# Side-chain changes in a minibinder against Alcaligenaceae cellulose synthase

A tryptophan on a strand, with helices and loops nearby, marked the site studied on cellulose synthase from Alcaligenaceae. The binder was an 84-residue miniprotein that met it with two helices. All structures and binding outcomes here came from computation, not experiment.

Target sequence: MDATSSVISYLSGRQCAAQWKIFLLSTAQELADKFSAAELRTFMRRVGGRFARELPLPACATLDDIQLAMSQAWTRLDWGWVEITDQADHLHLQHYCAPLEAALGREALDWTPSFLEGVYQQWFEQLGASDRLQVTQVSDFDSIGGIGLRLGSPIAA

Starting binder: NSREKVRRYIAKVALNIKKYLYLLALLVRTEEELEESEDEEEEEELEEEIEKIEKLMRKVERQYEEDMEKLIEAMKEAEREAER

In silico complex, binder last:
């Protein structure tokens, strides 16, 4: 047996375990049939907050520390990783390889990325960020699970 | 301190290895989907995905190499401090 093939098979299966995939897809479809996208985005942000509270970060002194801690949490759960860039008046958060499409379906991508907004919002609040700063999506979710978010003052207009 | 720096770069190198293995599995699966596709529009989308994955893999490889160099440097410094 080829060891490389075995490793690739193992990693491929971890994007969304078979025992959960149909259940999650069905759940997302039922929710989309019953609620508006705006309602579902609010719901997902709250889910993200709960998720983050179960995975508190260690004390972090620098953005590099924060990026490492968050990415260790994400990769441990097969949820991808994040790169954080200081953009003077906000932080850019580039998330890579989130399994949202694989788990909840392409049609739910209109609202499921708000889960990440909630996770990052809660984590930054834990790290001491002002509650006036908001995490918001600033790019479409791409085909390999990437998405850009920002942490900053709300965009007024 | 130098021991904390070594621990940090070990963690970064380990993380880069995990990222690379994940992307490799994703690449293989995406290439299999491309081979099975019979729709030209889907094929174009999959080819674009493959390019994105490969570009990200090259980025992770560079990060691994940079962090490995810093790890080696930190280990030499920690060794010197232990000899004092």
């Amino acid at each position: 047996m080829d060891a490389t093939s075995s490793v690739i098979s193992y990693l491929s299966g971890r994007q969304c375990a078979a025992q959960w995939k149909i259940f999650l897809l069905s759940t997302a479809q039922e929710l989309a049939d019953k609620f508006s996208a705006a309602e579902l985005r609010t719901f997902m942000r709250r889910v993200g907050g709960r998720f983050a509270r179960e995975l508190p970060l260690p004390a972090c002194a620098t953005l590099d520390d924060i990026q490492l801690a968050m990415s260790q949490a994400w990769t441990r759960l097969d949820w991808g990783w994040v790169e954080i860039t200081d953009q003077a008046d906000h932080l850019h958060l580039q998330h890579y390889c989130a399994p949202l499409e694989a788990a909840l379906g392409r049609e739910a991508l209109d609202w499921t990325p708000s889960f990440l907004e909630g996770v990052y919002q809660q984590w930054f609040e834990q790290l001491g960020a002002s509650d006036r700063l908001q995490v918001t999506q600033v790019s479409d979710f791409d085909s390999i699970g990437g998405i850009g978010l920002r942490l900053g003052s709300p965009i007024a207009a | 301190n130098s021991r904390e720096k070594v621990r940090r770069y070990i963690a970064k190198v380990a993380l880069n290895i995990k990222k690379y293995l994940y992307l490799l599995a994703l690449l293989v699966r995406t290439e299999e989907e491309l081979e099975e596709s019979e729709d030209e529009e889907e094929e174009e989308e999959l080819e674009e995905e493959i390019e994105k994955i490969e570009k990200l893999m090259r980025k992770v490889e560079r990060q691994y190499e940079e962090d490995m160099e810093k790890l080696i440097e930190a280990m030499k410094e920690a060794e010197r401090e232990a000899e004092r």

Binder helix 1 lay against the target's helical face and its tryptophan, W81, while helix 2 reached the target's strand residues E83 and Y96 and loop residue I144. Each variant was compared with the incumbent, the best design up to that point.

## R8→L and Q63→H

R8→L in helix 1 with Q63→H in helix 2 was predicted to be harmless. The arginine had only grazed the target's D64, D65 and L68, and leucine grazed L68 alone. Histidine gave up glutamine's hydrogen bond to target E83, suggesting that this bond was dispensable. The starting design remained the incumbent.

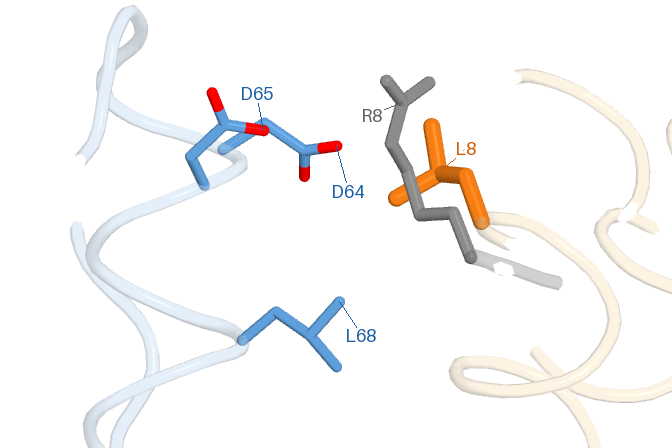
R8→L near target D64, D65 and L68, with the old side chain gray, the new one orange and target residues blue. The close-ups each come from a single predicted structure, whose polar contacts are dashed; the text follows the consensus of the predictions, so the two can differ.

## R8→Y, K12→Y and I53→L

Predicted binding was weaker with R8→Y and K12→Y in helix 1 and I53→L in helix 2. Y12 still rested on target L68, but replaced the salt bridge to target D64 with a hydrogen bond to its backbone. Y8 made only glancing contact, and L53 stayed against target I144. Removing positive charge beside the target's aspartates was a plausible cause.

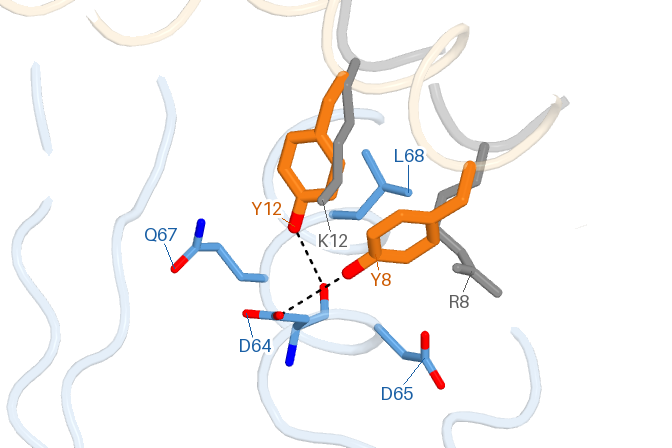
R8→Y and K12→Y beside target D64, D65, Q67 and L68.

## R29→Q and E49→K

Predicted affinity increased with R29→Q in helix 1 and E49→K in helix 2, and both were carried forward. Binder positions 29 and 22 lost their hydrogen bonds to target Q15, while K49 kept the contact with target I144 but left S143. These losses did not explain the gain. Lysine may have suited a loop bearing the target's acidic D142, although no salt bridge appeared.

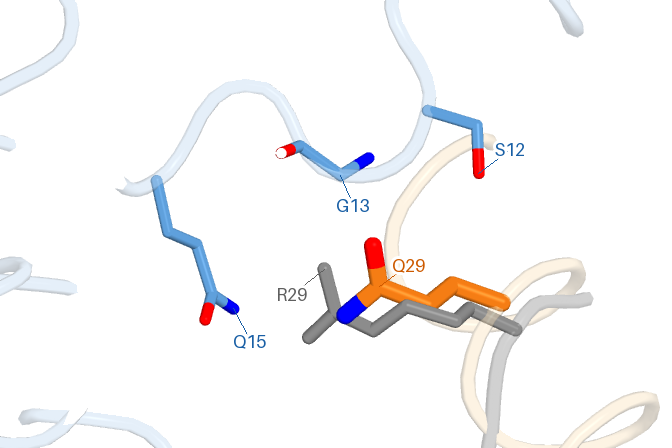
R29→Q near target S12, G13 and Q15.

## L26→M, E48→D and Q63→D

L26→M in helix 1, with E48→D and Q63→D in helix 2, left predicted binding about the same. Methionine reached target I144, and position 48 stayed out of contact. D63 put a negative charge near target E83 in place of a hydrogen bond, and binder K59 lost its bond to target Y96. The incumbent stood.

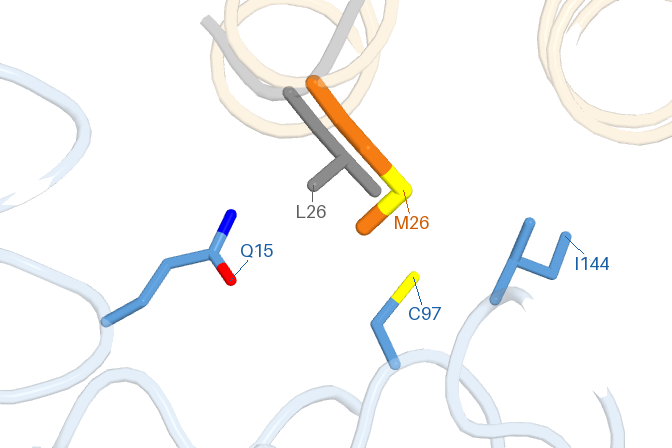
L26→M with target Q15, C97 and I144.

## K18→E, Y22→G and K52→D

Together, K18→E and Y22→G in helix 1 and K52→D in helix 2 were predicted to impair binding. E18 gained a salt bridge to target R14, but glycine removed the ring that had covered target C97 and is also a poor helix former. D52 still met target I144 while bringing negative charge to that loop. Either drawback could have outweighed the new bridge.

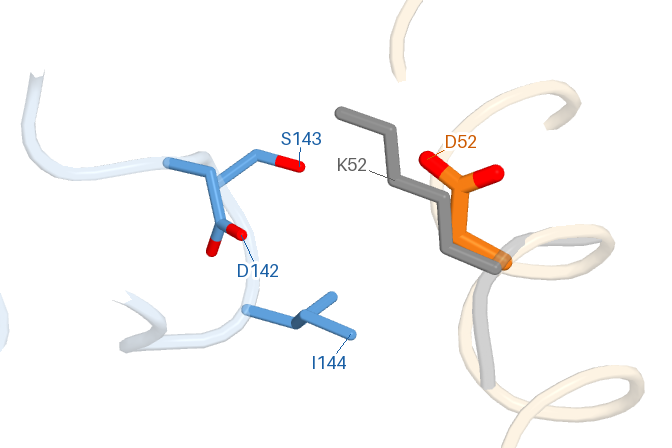
K52→D beside target D142, S143 and I144.

## K12→H, Y22→W and L26→K

The helix 1 changes K12→H, Y22→W and L26→K were predicted to be harmful. Histidine hydrogen-bonded to target D64 but, being largely neutral, did not reproduce the salt bridge. W22 preserved the contact with target C97, and K26 lost a faint one with target Q15. The charge at position 12 was again a suspect.

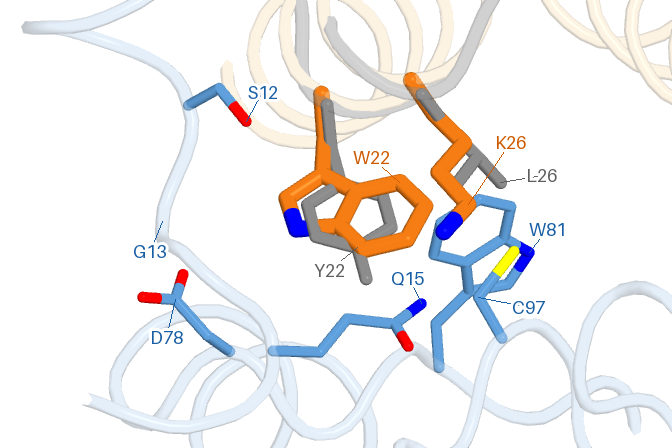
Y22→W and L26→K with target Q15, W81, C97 and neighbouring residues.

## I17→E, L21→E and A78→L

Predicted binding was stronger with I17→E and L21→E in helix 1 and A78→L in helix 2, and this variant became the incumbent. Positions 17 and 78 had no lasting target contact before or after. Position 21 traded a light touch on target L11 for one on R14, whose positive charge could favor glutamate. An effect on the binder's own fold was also possible, since the contacts explained little.

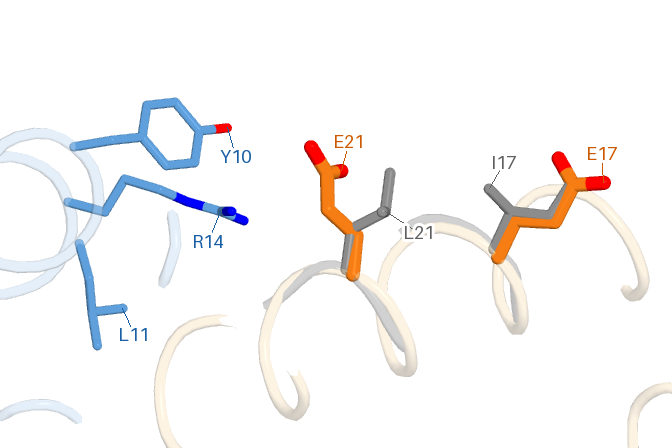
L21→E and I17→E near target Y10, L11 and R14.

## A25→L and E45→F

Predicted affinity scarcely moved with A25→L in helix 1 and E45→F in helix 2. Leucine extended the contact with target L11 to Y10, and phenylalanine settled against target S143, where glutamate had only skimmed R106. The extra hydrophobic surface brought no evident return, and neither change was kept.

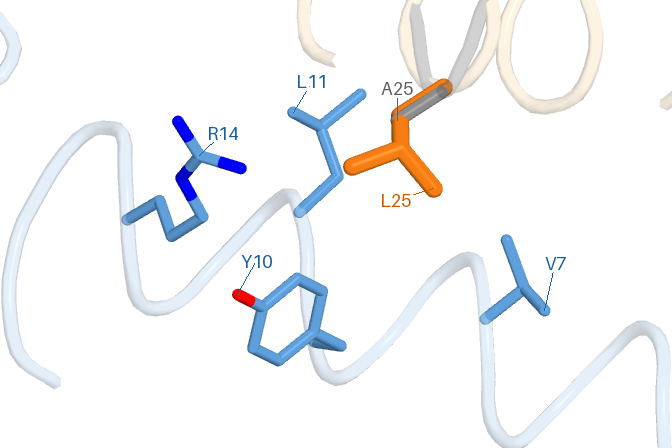
A25→L with target V7, Y10, L11 and R14.

## E32→D and Q63→D

E32→D in helix 1 and Q63→D in helix 2 were predicted to be harmless. The shorter D32 no longer reached target I8. D63 again faced the like charge of target E83, and the bond from binder K59 to target Y96 disappeared. These contacts appeared expendable, though the incumbent was retained.

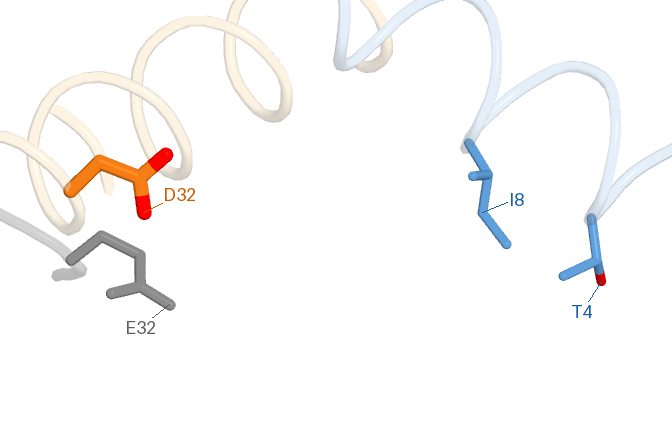
E32→D near target T4 and I8.

## K12→R, V28→A and E32→H

K12→R, V28→A and E32→H, all in helix 1, made little difference to predicted binding and were not adopted. R12 stayed on target L68, H32 stayed on target I8, and A28 brushed target V7. Position 12 lost its salt bridge to target D64, as did binder R8, which had formed one in the incumbent. Positive charge nearby may have mattered more than exact pairing.

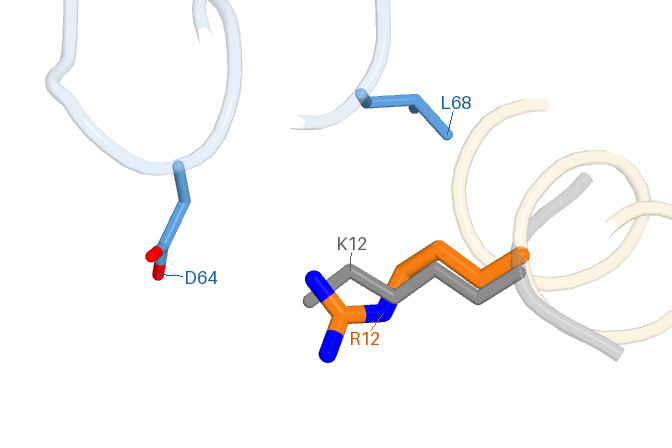
K12→R beside target D64 and L68.

## R8→L and L56→M

Predicted affinity decreased with R8→L in helix 1 and L56→M in helix 2. Leucine could not maintain the salt bridge to target D64, whereas methionine kept target W81 and Y96 and added I144. R8→L had been tolerated before that bridge formed, so either the charge now mattered more or flexible methionine fitted the aromatic pair less well.

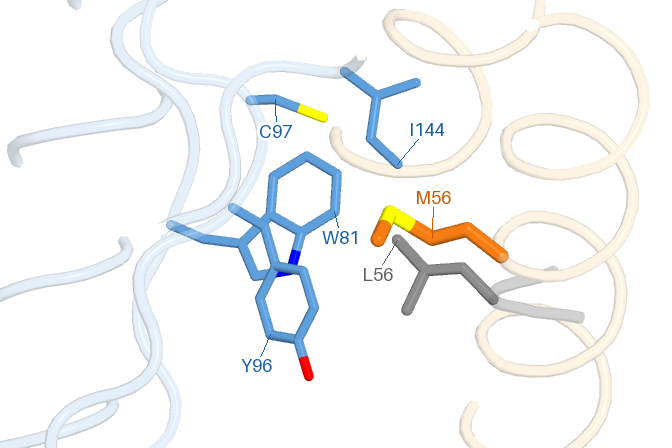
L56→M among target W81, Y96, C97 and I144.

## R8→K, E32→R and Q63→M

R8→K and E32→R in helix 1, with Q63→M in helix 2, were predicted to be harmless, leaving the incumbent in place. Lysine conserved the charge and paired with target D64 and D65. R32 lay against target I8 as glutamate had, and M63 lost the hydrogen bond to target E83.

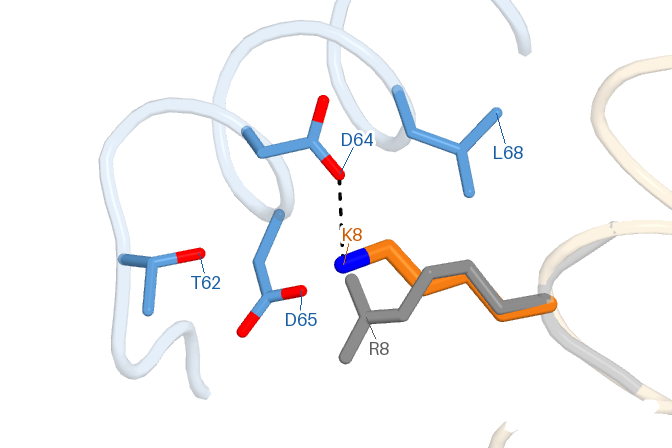
R8→K with target T62, D64, D65 and L68.

## K18→R and E32→Q

Predicted binding held steady with K18→R and E32→Q in helix 1, and neither was carried forward. Like lysine, R18 only skirted target T75, now also brushing R14. Q32 let go of target I8, further suggesting that this contact contributed little.

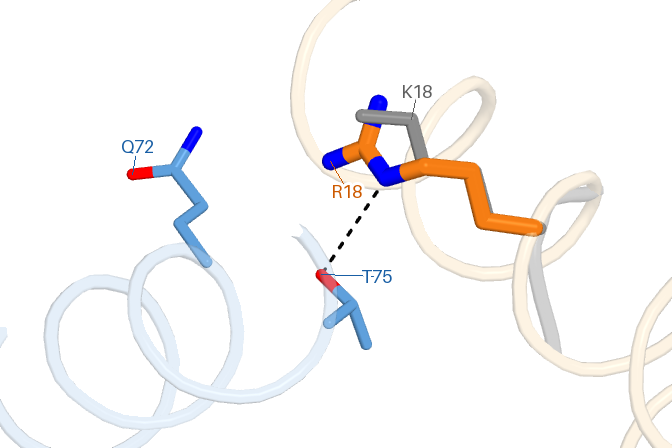
K18→R near target Q72 and T75.

## Q29→R, K49→E and K59→E

Q29→R in helix 1, with K49→E and K59→E in helix 2, was predicted to impair binding. The first two restored the starting residues, along with binder Y22's hydrogen bond to target Q15. E59 lost both the salt bridge to target E83 and the bond to Y96, and binder L56 slipped off target W81. Charge repulsion at E83 probably contributed, but could not be separated from undoing the earlier gain.

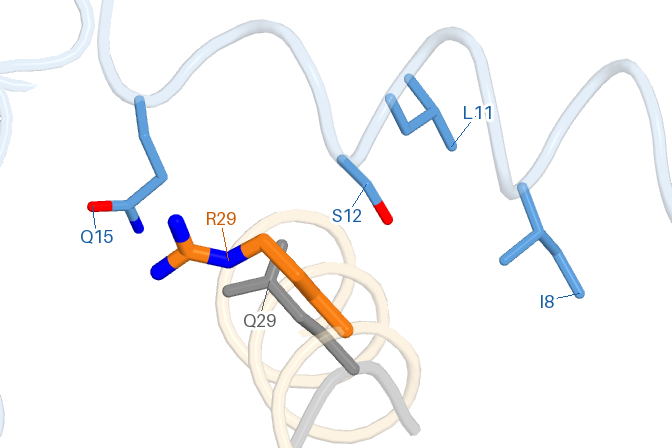
Q29→R with target I8, L11, S12 and Q15.

## K12→N and L56→A

Predicted binding was weaker with K12→N in helix 1 and L56→A in helix 2. Short, neutral asparagine lost the salt bridge to target D64 and scarcely reached L68, and binder R8's bridge went too. Alanine was too small to touch target W81 or Y96. Both the charged and the aromatic patch therefore lost partners.

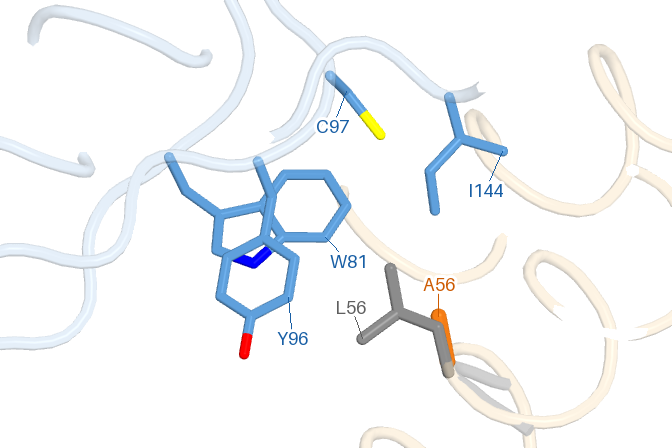
L56→A facing target W81, Y96, C97 and I144.

## L15→T, K19→I and E21→Y

The helix 1 changes L15→T, K19→I and E21→Y lowered predicted affinity. Threonine kept target S71 but lost T75, which I19 picked up while remaining on target W81. Y21 only grazed target R14, without glutamate's complementary charge. Binder R8 also lost its bridge to target D64, perhaps because the new β-branched residues, which suit helices poorly, shifted helix 1.

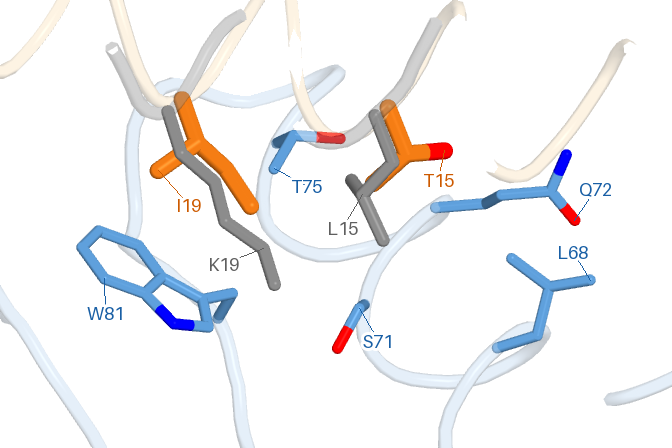
L15→T and K19→I with target L68, S71, Q72, T75 and W81.

## A11→F, A25→M and K49→V

A11→F and A25→M in helix 1, with K49→V in helix 2, were predicted to be harmful. F11 stayed on target L68, and M25 added target Q15 to its contact with L11. Valine lost the positive charge and only brushed target S143 and I144. A looser hold on that loop might have been responsible, though crowding by the larger residues was not excluded.

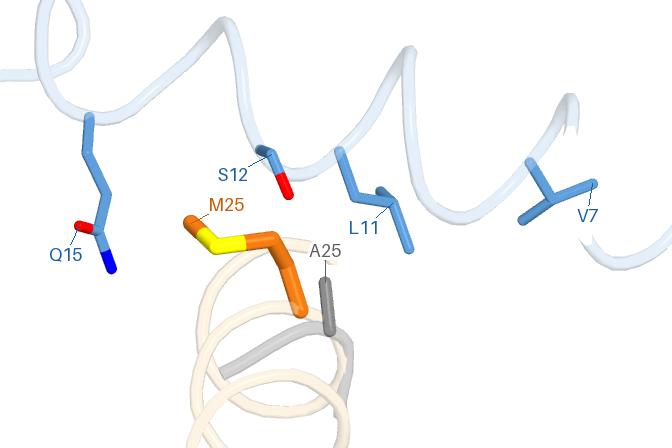
A25→M near target V7, L11, S12 and Q15.

## A11→R and Q63→D

With A11→R in helix 1 and Q63→D in helix 2, predicted affinity was essentially unchanged. Arginine lay against target L68 as alanine had, suggesting room for a long, flexible side chain. D63 once more sat near target E83, and binder K59 lost its bond to target Y96. Neither change was kept.

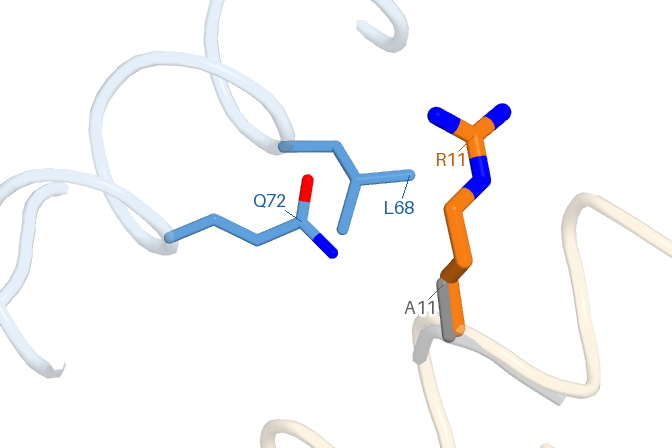
A11→R beside target L68 and Q72.

## What the target wants from a binder

The best design carried I17→E, L21→E, R29→Q, E49→K and A78→L. Its predicted binding was far stronger than that of the starting design, and its interface was modelled with confidence.

Final binder: NSREKVRRYIAKVALNEKKYEYLLALLVQTEEELEESEDEEEEEELEEKIEKIEKLMRKVERQYEEDMEKLIEAMKELEREAER

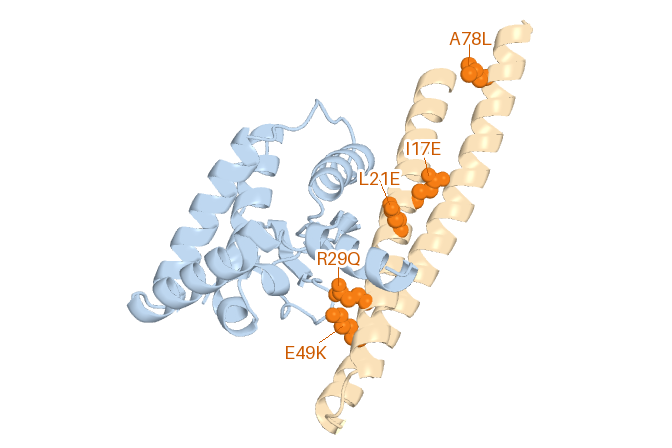
The final complex, with the target pale blue, the binder pale orange and side chains that differ from the start as orange spheres.

Because changes came in groups, preferences at individual positions remained inferences. The predictions favored lysine or arginine at binder positions 8 and 12, facing target D64, and K59 opposite target E83. They favored keeping binder L56, K19 and L23 around target W81, L15 against target S71 and T75, and Y22 over target C97. At the target's I144 loop, the preferred binder residues were K49, K52 and I53, with long aliphatic portions suited to packing. Glutamate at binder position 21, near target R14, and glutamine at 29 belonged to the improved designs.

Binder positions 32 and 63 tolerated varied side chains, and added hydrophobic bulk at 11, 25 or 45 brought no predicted gain. The changes to avoid were those recurring or prominent in variants with weaker predicted binding: a neutral residue at 12, acids at 49, 52 or 59, and truncation of Y22 or L56.